# An antibody Fv against ribosomal protein uL23

The target is large ribosomal subunit protein uL23 from a Planctomycetota bacterium: MRKVKKPPSASRPCGPVLDPHQVIMAPLITEKMNNMAETSRTYAFQVNPWATKPEIKRAVEILFGVKVSGVRTMNCRGKTRSYRFRLGRLSHWKKAYVTLDPESKPIELF

The starting Fv: VH: QVQLQQPGTDLVKPGASVKLSCKASGYIFTFYNMHWVKQRPGQGLEWIGNINPGNGDTNQNEKFKNKATLTVDKSSSTAYMHLSSLTSEDSAVYYCAIMTRGRDYWGQGTTLTVSS VL: DIVMTQSQKFMSTSVGDRVSVTCKASQNINKDVAWYQQKPGQSPKALIYSASNRASGVPDRFTGSGSGTDFTLTISDVQSEDLTEYFCEQDYSETLTFGGGTKLEIK

Predicted starting complex, target first:
Amino acid sequence: MRKVKKPPSASRPCGPVLDPHQVIMAPLITEKMNNMAETSRTYAFQVNPWATKPEIKRAVEILFGVKVSGVRTMNCRGKTRSYRFRLGRLSHWKKAYVTLDPESKPIELF
Amino acid sequence: QVQLQQPGTDLVKPGASVKLSCKASGYIFTFYNMHWVKQRPGQGLEWIGNINPGNGDTNQNEKFKNKATLTVDKSSSTAYMHLSSLTSEDSAVYYCAIMTRGRDYWGQGTTLTVSS
Amino acid sequence: DIVMTQSQKFMSTSVGDRVSVTCKASQNINKDVAWYQQKPGQSPKALIYSASNRASGVPDRFTGSGSGTDFTLTISDVQSEDLTEYFCEQDYSETLTFGGGTKLEIK
Repeated sequence: MRKVKKPPSASRPCGPVLDPHQVIMAPLITEKMNNMAETSRTYAFQVNPWATKPEIKRAVEILFGVKVSGVRTMNCRGKTRSYRFRLGRLSHWKKAYVTLDPESKPIELF
Repeated sequence: QVQLQQPGTDLVKPGASVKLSCKASGYIFTFYNMHWVKQRPGQGLEWIGNINPGNGDTNQNEKFKNKATLTVDKSSSTAYMHLSSLTSEDSAVYYCAIMTRGRDYWGQGTTLTVSS
Repeated sequence: DIVMTQSQKFMSTSVGDRVSVTCKASQNINKDVAWYQQKPGQSPKALIYSASNRASGVPDRFTGSGSGTDFTLTISDVQSEDLTEYFCEQDYSETLTFGGGTKLEIK
């Protein structure tokens, strides 16, 4: 069958600037029931598996007009919860936790 | 001000096909699956399927696998549902919707009438 | 597919009463249930998601409960505008399914 693309390594050279919509694929948090945004200014996103932390930071800042102080990423496997909210599911996908500067406005999805 | 704009009515003949539209605005189109829901007059809600507007992937109710085809046009932020081989059983209101952890947003629905 | 059964198609109640609408899933779906309200001629409106979380702007008189296979939407202090139709819906699987609906009517 077709080849499954592997995530890039941590040392992958920077390529051309990706469109922010190609980098940030979906929010994993919402307006309520996610204390991380309220308590630590941290938001979760499903991101392009090829995206680097600097690309994720830049894309979030461009899309939302915010200031990012930190990005953490994880490679994830398996089904995400609740199909009502999620854009499809890959066998392997990448999650980013994006922390805003204390002075930054919050992220607003709407 | 999230909006999902659907035409109010569409009138078609049996055996024909129709392409129903849902134009989205007020949010990032690629962040949320677009869901399609059927409701026949006086009946309950029936989930048809959804589409990931970022990559075009779909999940569909098996009942509609050979009836409905879901597509998107990212450049116009518009979702489409193509219904084929129309019969009177396809006469219904068709809704598009996005579902978020805060609230849902639904179009007003398109009333499709398949005249015999 | 996961079948969602609302055993009562109609329920009679009065303004000021407390009423409970039930929904039973054909298998364990954890808490992956939403509840919708639909007034005649209008689009559905989400009331509850994840069995018990109230959607934005929904009055406190709407509460959801249950886990596994048995789920309940409770309306306390029923108002006249609540006398309409309610649907449960599961999102445990890739194929979302709705219950058949329950219409609340004045006694």

The site combines a nonpolar patch (Ile24 to Pro27, Phe64, Leu109 and Phe110) with an arginine-rich loop running from Arg81 to Arg89. At the start, VH covers the patch and both chains meet the loop. Binder residues are marked VH or VL and numbered sequentially along each chain; unmarked residues are the target's.

All structures and effects here are predicted, and none is measured. Each mutant is compared with the parent sequence, the best design up to that point.

## VH Y105V

This mutant will presumably bind on par with the parent sequence, which stays. Valine still reaches Phe110, joined by VH Ile98, so a ring seems dispensable here. Elsewhere, VH Phe31 loses Leu109 and VL Asp91 loses some contacts with Ser82 and Tyr83.

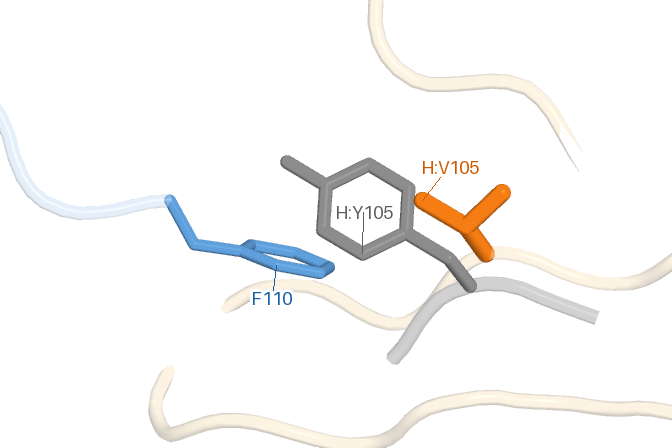
VH Y105V beside Phe110, with the old side chain gray, the new one orange and target residues blue. Dashes in these pictures mark polar contacts in a single prediction; the description keeps to bonds found in a majority of the models.

## VH F31I + VH N52Q + VL Y92T

The predicted effect on binding is strongly unfavorable, and no reliable pose emerges. In the parent, VH Phe31 spans Ile24 to Pro27, Phe64 and Leu109, VH Asn52 lies against Leu87, and VL Tyr92 grazes Tyr83. Losing the broad phenyl ring is a plausible cause, though not an isolated one.

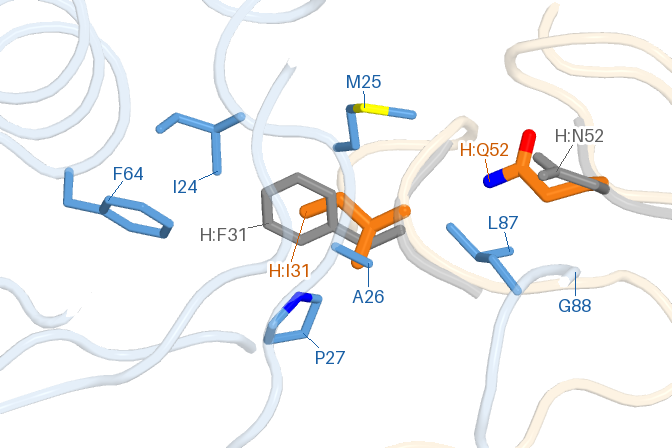
VH F31I + VH N52Q laid onto the parent's pose, near Ile24 to Pro27, Phe64 and Leu87.

## VH Y27V + VH Y32A + VL Y92M

This mutant is probably a far worse binder, and the model cannot place it with confidence. Both VH tyrosines rest on Phe110 in the parent, and VH Tyr32 also covers Pro27. Smaller side chains may leave that surface exposed.

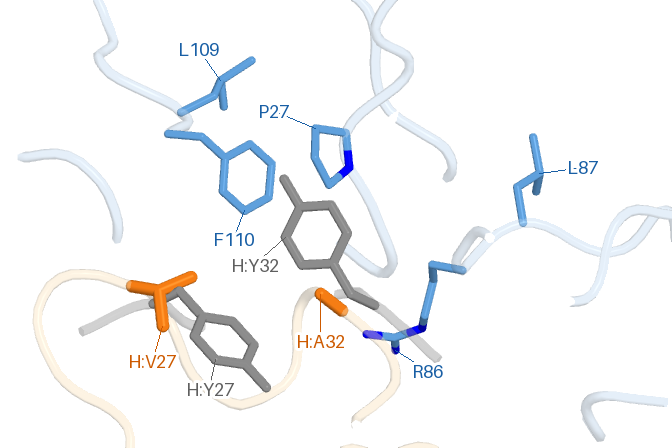
VH Y32A + VH Y27V with Pro27, Leu109 and Phe110.

## VL A34Y + VL Y49F + VL Y92M

In terms of predicted binding, this is a long step backward, again without a dependable pose. VL Ala34 sits against Arg84, where tyrosine may not fit. Framework VL Tyr49, which contacts Phe85, loses only its hydroxyl.

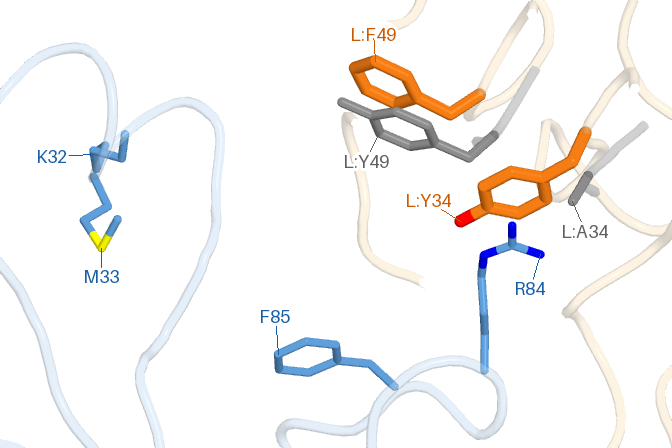
VL Y49F + VL A34Y with Arg84 and Phe85.

## VH G102L

By the model's reckoning, this mutant binds more strongly and becomes the parent sequence. The CDR-H3 glycine has no lasting contact, whereas leucine reaches Ile29, and VH His35 now leans on Arg84. The added nonpolar burial apparently outweighs the contacts VL Asp91 loses with Ser82 and Tyr83.

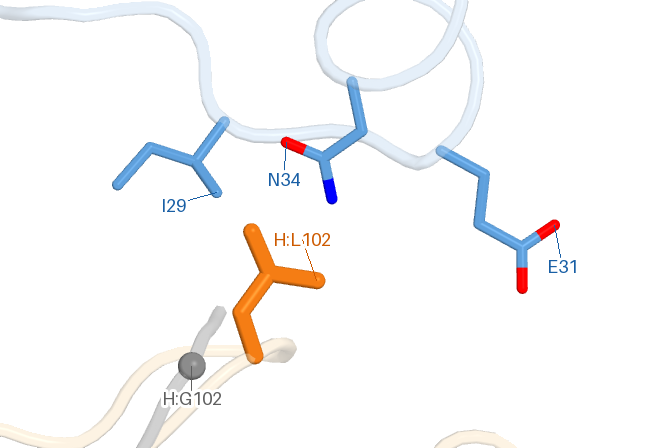
VH G102L with Ile29, Glu31 and Asn34.

## VH R101P

This mutant will presumably match the parent's binding, and it is not adopted. The arginine only brushes Ser82, while proline settles against Ile29. VH His35 stops leaning on Arg84, perhaps offsetting the gain.

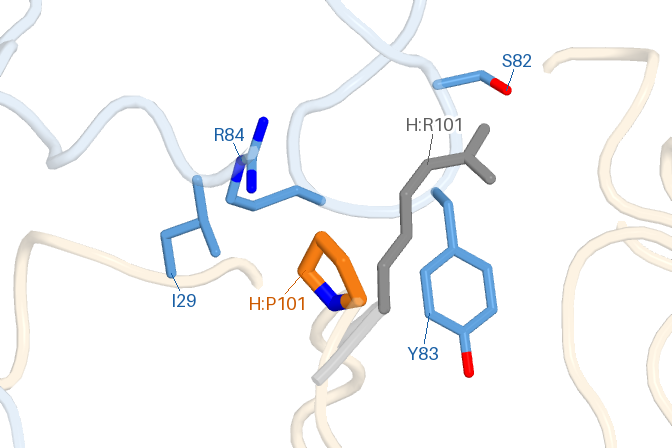
VH R101P with Ile29 and Ser82 to Arg84.

## VH Y32F + VH N33P + VH R101P

The predicted effect is favorable, and all three mutations are carried forward. VH Phe32 retains Pro27, Ile29 and Phe110 but leaves Phe85, which both prolines and VH Met99 now contact. VH Pro33 keeps Leu87 while giving up the asparagine's hydrogen bond to the Arg86 backbone, and VH Pro101 also meets Ile29. Since VH R101P alone is neutral, the gain probably needs one or both CDR-H1 changes.

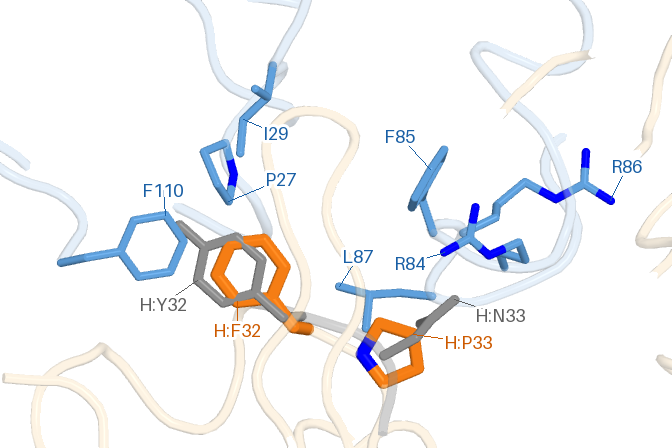
VH Y32F + VH N33P with Pro27, Ile29, Phe85, Arg86, Leu87 and Phe110.

## VH F32Y + VH P33N + VL T95P

This mutant is expected to be a much poorer binder. The two reversions restore the bond to Arg86 but lose their contacts with Ile29 and Phe85, which suggests that nonpolar packing matters more here. VL position 95 has no steady contact either way, although proline could disturb its loop.

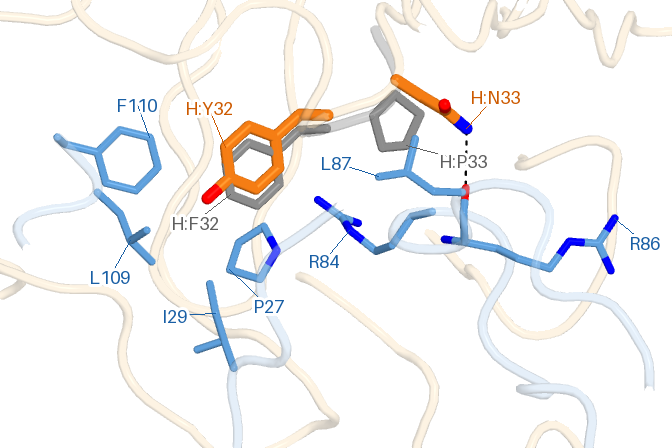
VH F32Y + VH P33N with Pro27, Ile29, Arg86, Leu87 and Phe110.

## VH I28Q + VH T30V + VL E89Y

For computed binding, this is a large setback. VH Gln28 keeps Phe64 but trades Leu63 for Leu109, including a backbone hydrogen bond, and VH Val30 contacts His21. VL Tyr89 replaces a salt bridge to Arg84 with a hydrogen bond and packing. VL Tyr36 loses Arg84, VH Phe31 loses Ala26 and VH Phe32 loses Pro27, so both parts of the site seem unsettled.

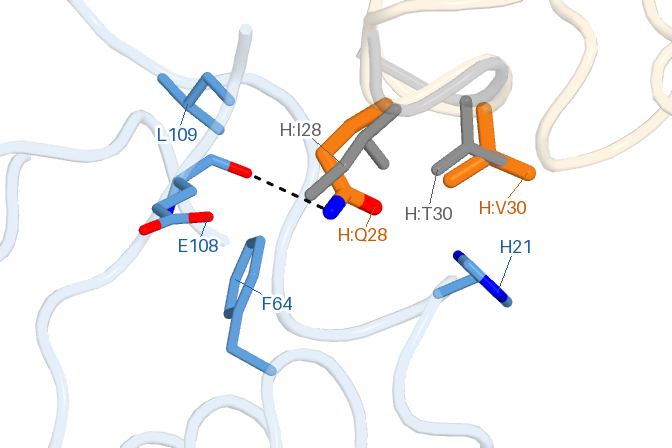
VH I28Q + VH T30V near His21, Phe64 and Leu109, with the parent laid onto the new pose.

## VH Y105F + VL E89Q + VL L96Q

The model rates this mutant about as good a binder as the parent, which stays. VH Phe105 holds Phe110, VL Gln96 still lies against Arg84, and VL Gln89 hydrogen-bonds to that arginine in place of the salt bridge. VL Glu94 also loses its bridge to Arg89. Neither ion pair appears essential.

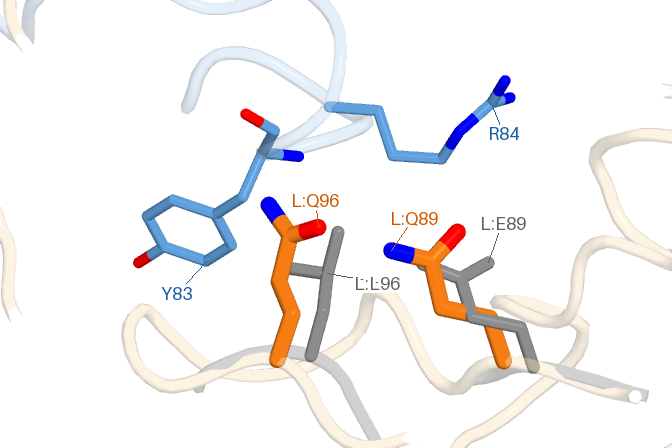
VL L96Q + VL E89Q with Tyr83 and Arg84.

## VH G26I

This mutant will presumably bind far more weakly, and it yields no trustworthy pose. The glycine hardly touches Leu109 and Phe110, so lost contacts explain little. A branched side chain may crowd them or distort the start of CDR-H1.

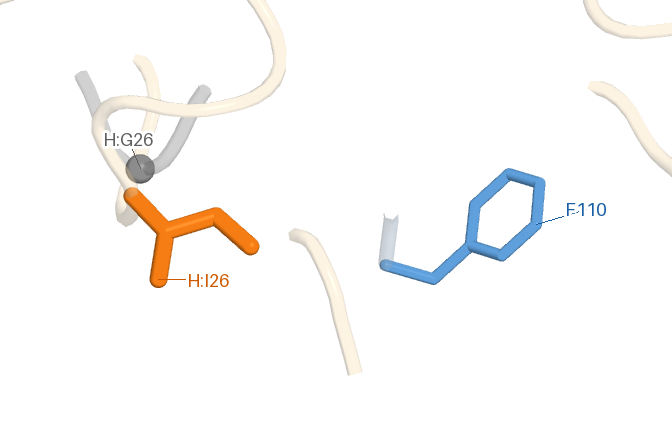
VH G26I beside Phe110.

## VL A34P + VL Y49S + VL E89L

The predicted effect is about nil, and the parent stays. VL Pro34 and VL Leu89 press against Arg84, while VL Ser49 grazes it as the tyrosine does. Packing along the arginine may compensate for the lost salt bridge, as may new hydrogen bonds from VH Asn59 to Arg89 and VL Asp32 to Ser82.

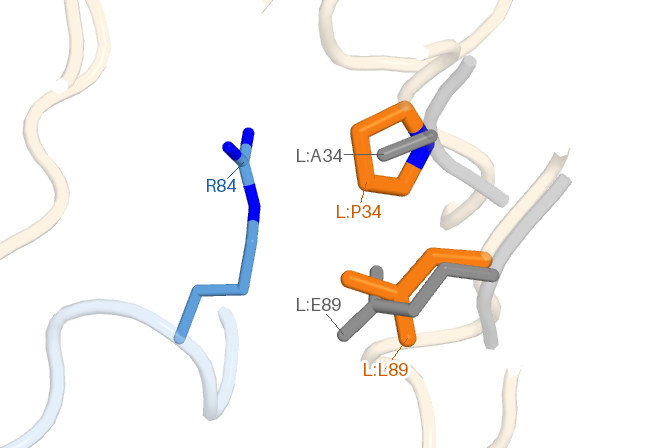
VL E89L + VL A34P with Arg84.

## VH N55D + VL D32Y + VL A55Y

This mutant is predicted to be a better binder and becomes the parent sequence. None of the replaced residues has a steady contact. Now VL Tyr32 lies against Arg81 and Ser82, VL Tyr55 hydrogen-bonds to Arg84, and VH Asp55 skims Lys3. Arg89 gains a salt bridge from VH Asp57 and hydrogen bonds from VH Asn59 and the VH Thr58 backbone. Tyrosines and acids suit a basic surface, but the credit cannot be divided.

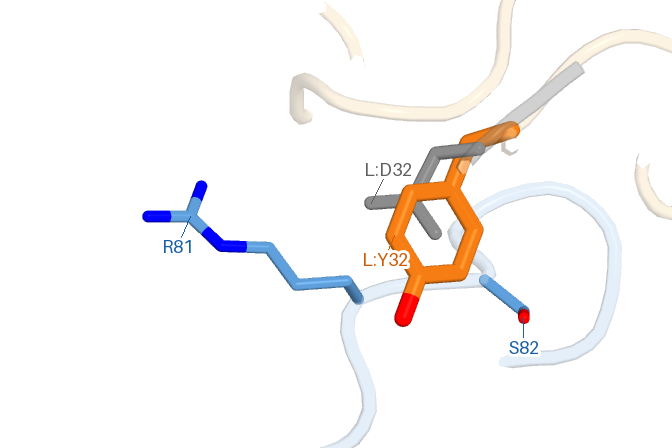
VL D32Y with Arg81 and Ser82.

## VL Y32T + VL D91L + VL S93Q

In modelled binding, this is a step backward. VL Thr32 no longer holds Arg81 and Ser82, and VL Gln93 loses a faint touch on Tyr83. VL Leu91 still contacts Arg84 but lacks the aspartate's hydrogen bonds to the Tyr83 and Arg84 backbone. New contacts from VH Asn50 and VH Asn59 to Tyr83 apparently do not make up the loss.

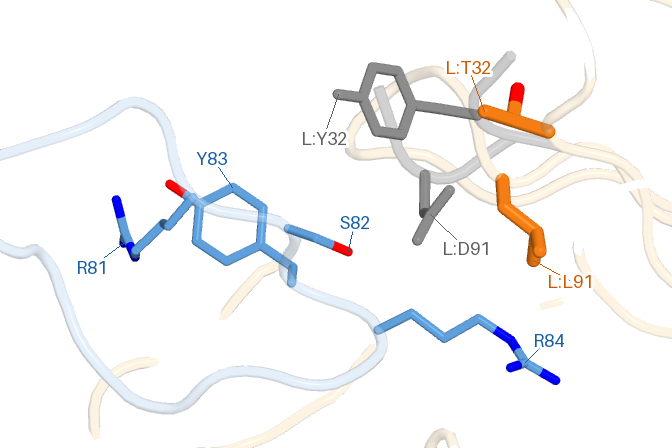
VL D91L + VL Y32T with Arg81 to Arg84.

## VH G54A + VH D55N + VH T100G

By the model's reckoning, this mutant is much weaker than the parent. Directly, it loses only glancing contacts, from VH Asp55 to Lys3 and VH Thr100 to Phe110. However, VH residues 57 to 59 all release Arg89, possibly because CDR-H2 changes shape.

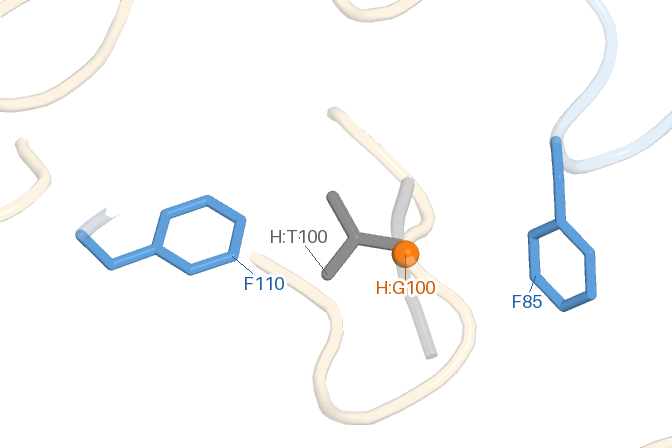
VH T100G with Phe85 and Phe110.

## VH F32M + VH G54H + VL Y92F

This mutant will presumably bind far less well. VH Met32 keeps Phe110 and gains Phe85 but loses Pro27 and Ile29. VH His54 merely skims Lys3, His21, Gln22 and Met25, and VL Phe92 leaves Arg81. The same bonds to Arg89 disappear, this time with VH Asp55 intact, hinting that CDR-H2 relies on VH Gly54.

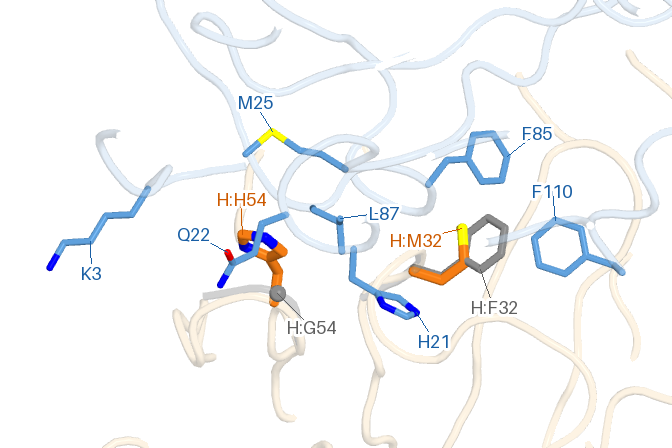
VH F32M + VH G54H with Lys3, His21, Gln22, Met25, Phe85 and Phe110.

## VH F31P + VL Y92F + VL L96D

The predicted effect is severely unfavorable, with no credible pose. Proline is unlikely to cover the patch as VH Phe31 does. VL Asp96 puts a charge where leucine lines Tyr83 and Arg84, and VL Y92F alters a neighbor of Arg81. Any of these could contribute.

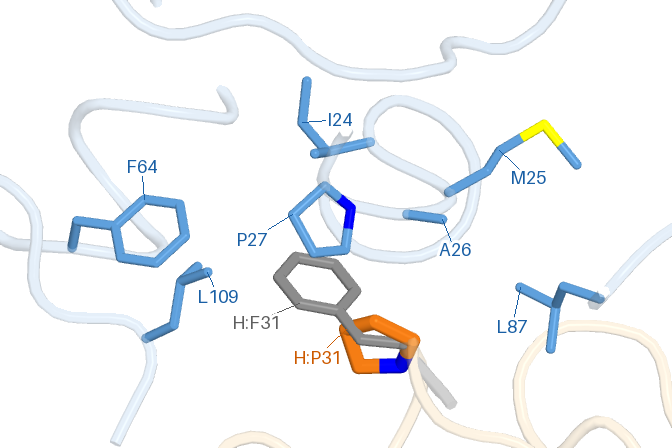
VH F31P laid onto the parent's pose, near Ile24 to Pro27, Phe64 and Leu109.

## The final design

The best design carries VH Y32F + N33P + N55D + R101P + G102L and VL D32Y + A55Y. It is predicted to bind far better than the starting Fv, with a confidently modelled interface.

Its sequence: VH: QVQLQQPGTDLVKPGASVKLSCKASGYIFTFFPMHWVKQRPGQGLEWIGNINPGDGDTNQNEKFKNKATLTVDKSSSTAYMHLSSLTSEDSAVYYCAIMTPLRDYWGQGTTLTVSS VL: DIVMTQSQKFMSTSVGDRVSVTCKASQNINKYVAWYQQKPGQSPKALIYSASNRYSGVPDRFTGSGSGTDFTLTISDVQSEDLTEYFCEQDYSETLTFGGGTKLEIK

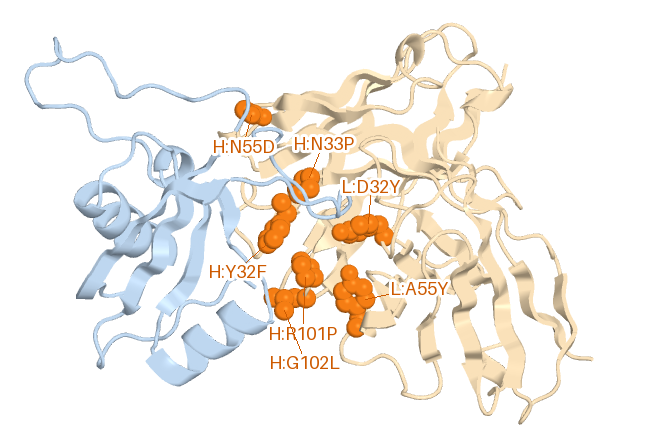
The final complex, with the target pale blue, the binder pale orange and side chains that differ from the start as orange spheres.

## What this target wants

The predictions favor nonpolar cover from VH: phenylalanine at 31 over Ile24 to Pro27 and Phe64, aromatic rings at 27 and 32 against Phe110, and prolines at 33 and 101 around Phe85. Leucine at VH 102, reaching Ile29, is the only gain traced to a single mutation. VH 105 accepts tyrosine, phenylalanine or valine.

Along the basic loop, they favor tyrosines at VL 32 and 55, aspartate at VL 91 for backbone hydrogen bonds, and a CDR-H2 that holds Arg89 through VH 57 to 59. Charge at VL 89 appears optional, since glutamine and leucine are both tolerated in combination.

The clearest change to avoid is isoleucine in place of VH Gly26. Evidence from combined mutations also argues against shrinking the CDR-H1 rings, replacing VH Gly54, or putting tyrosine beside Arg84 at VL 34 or 89.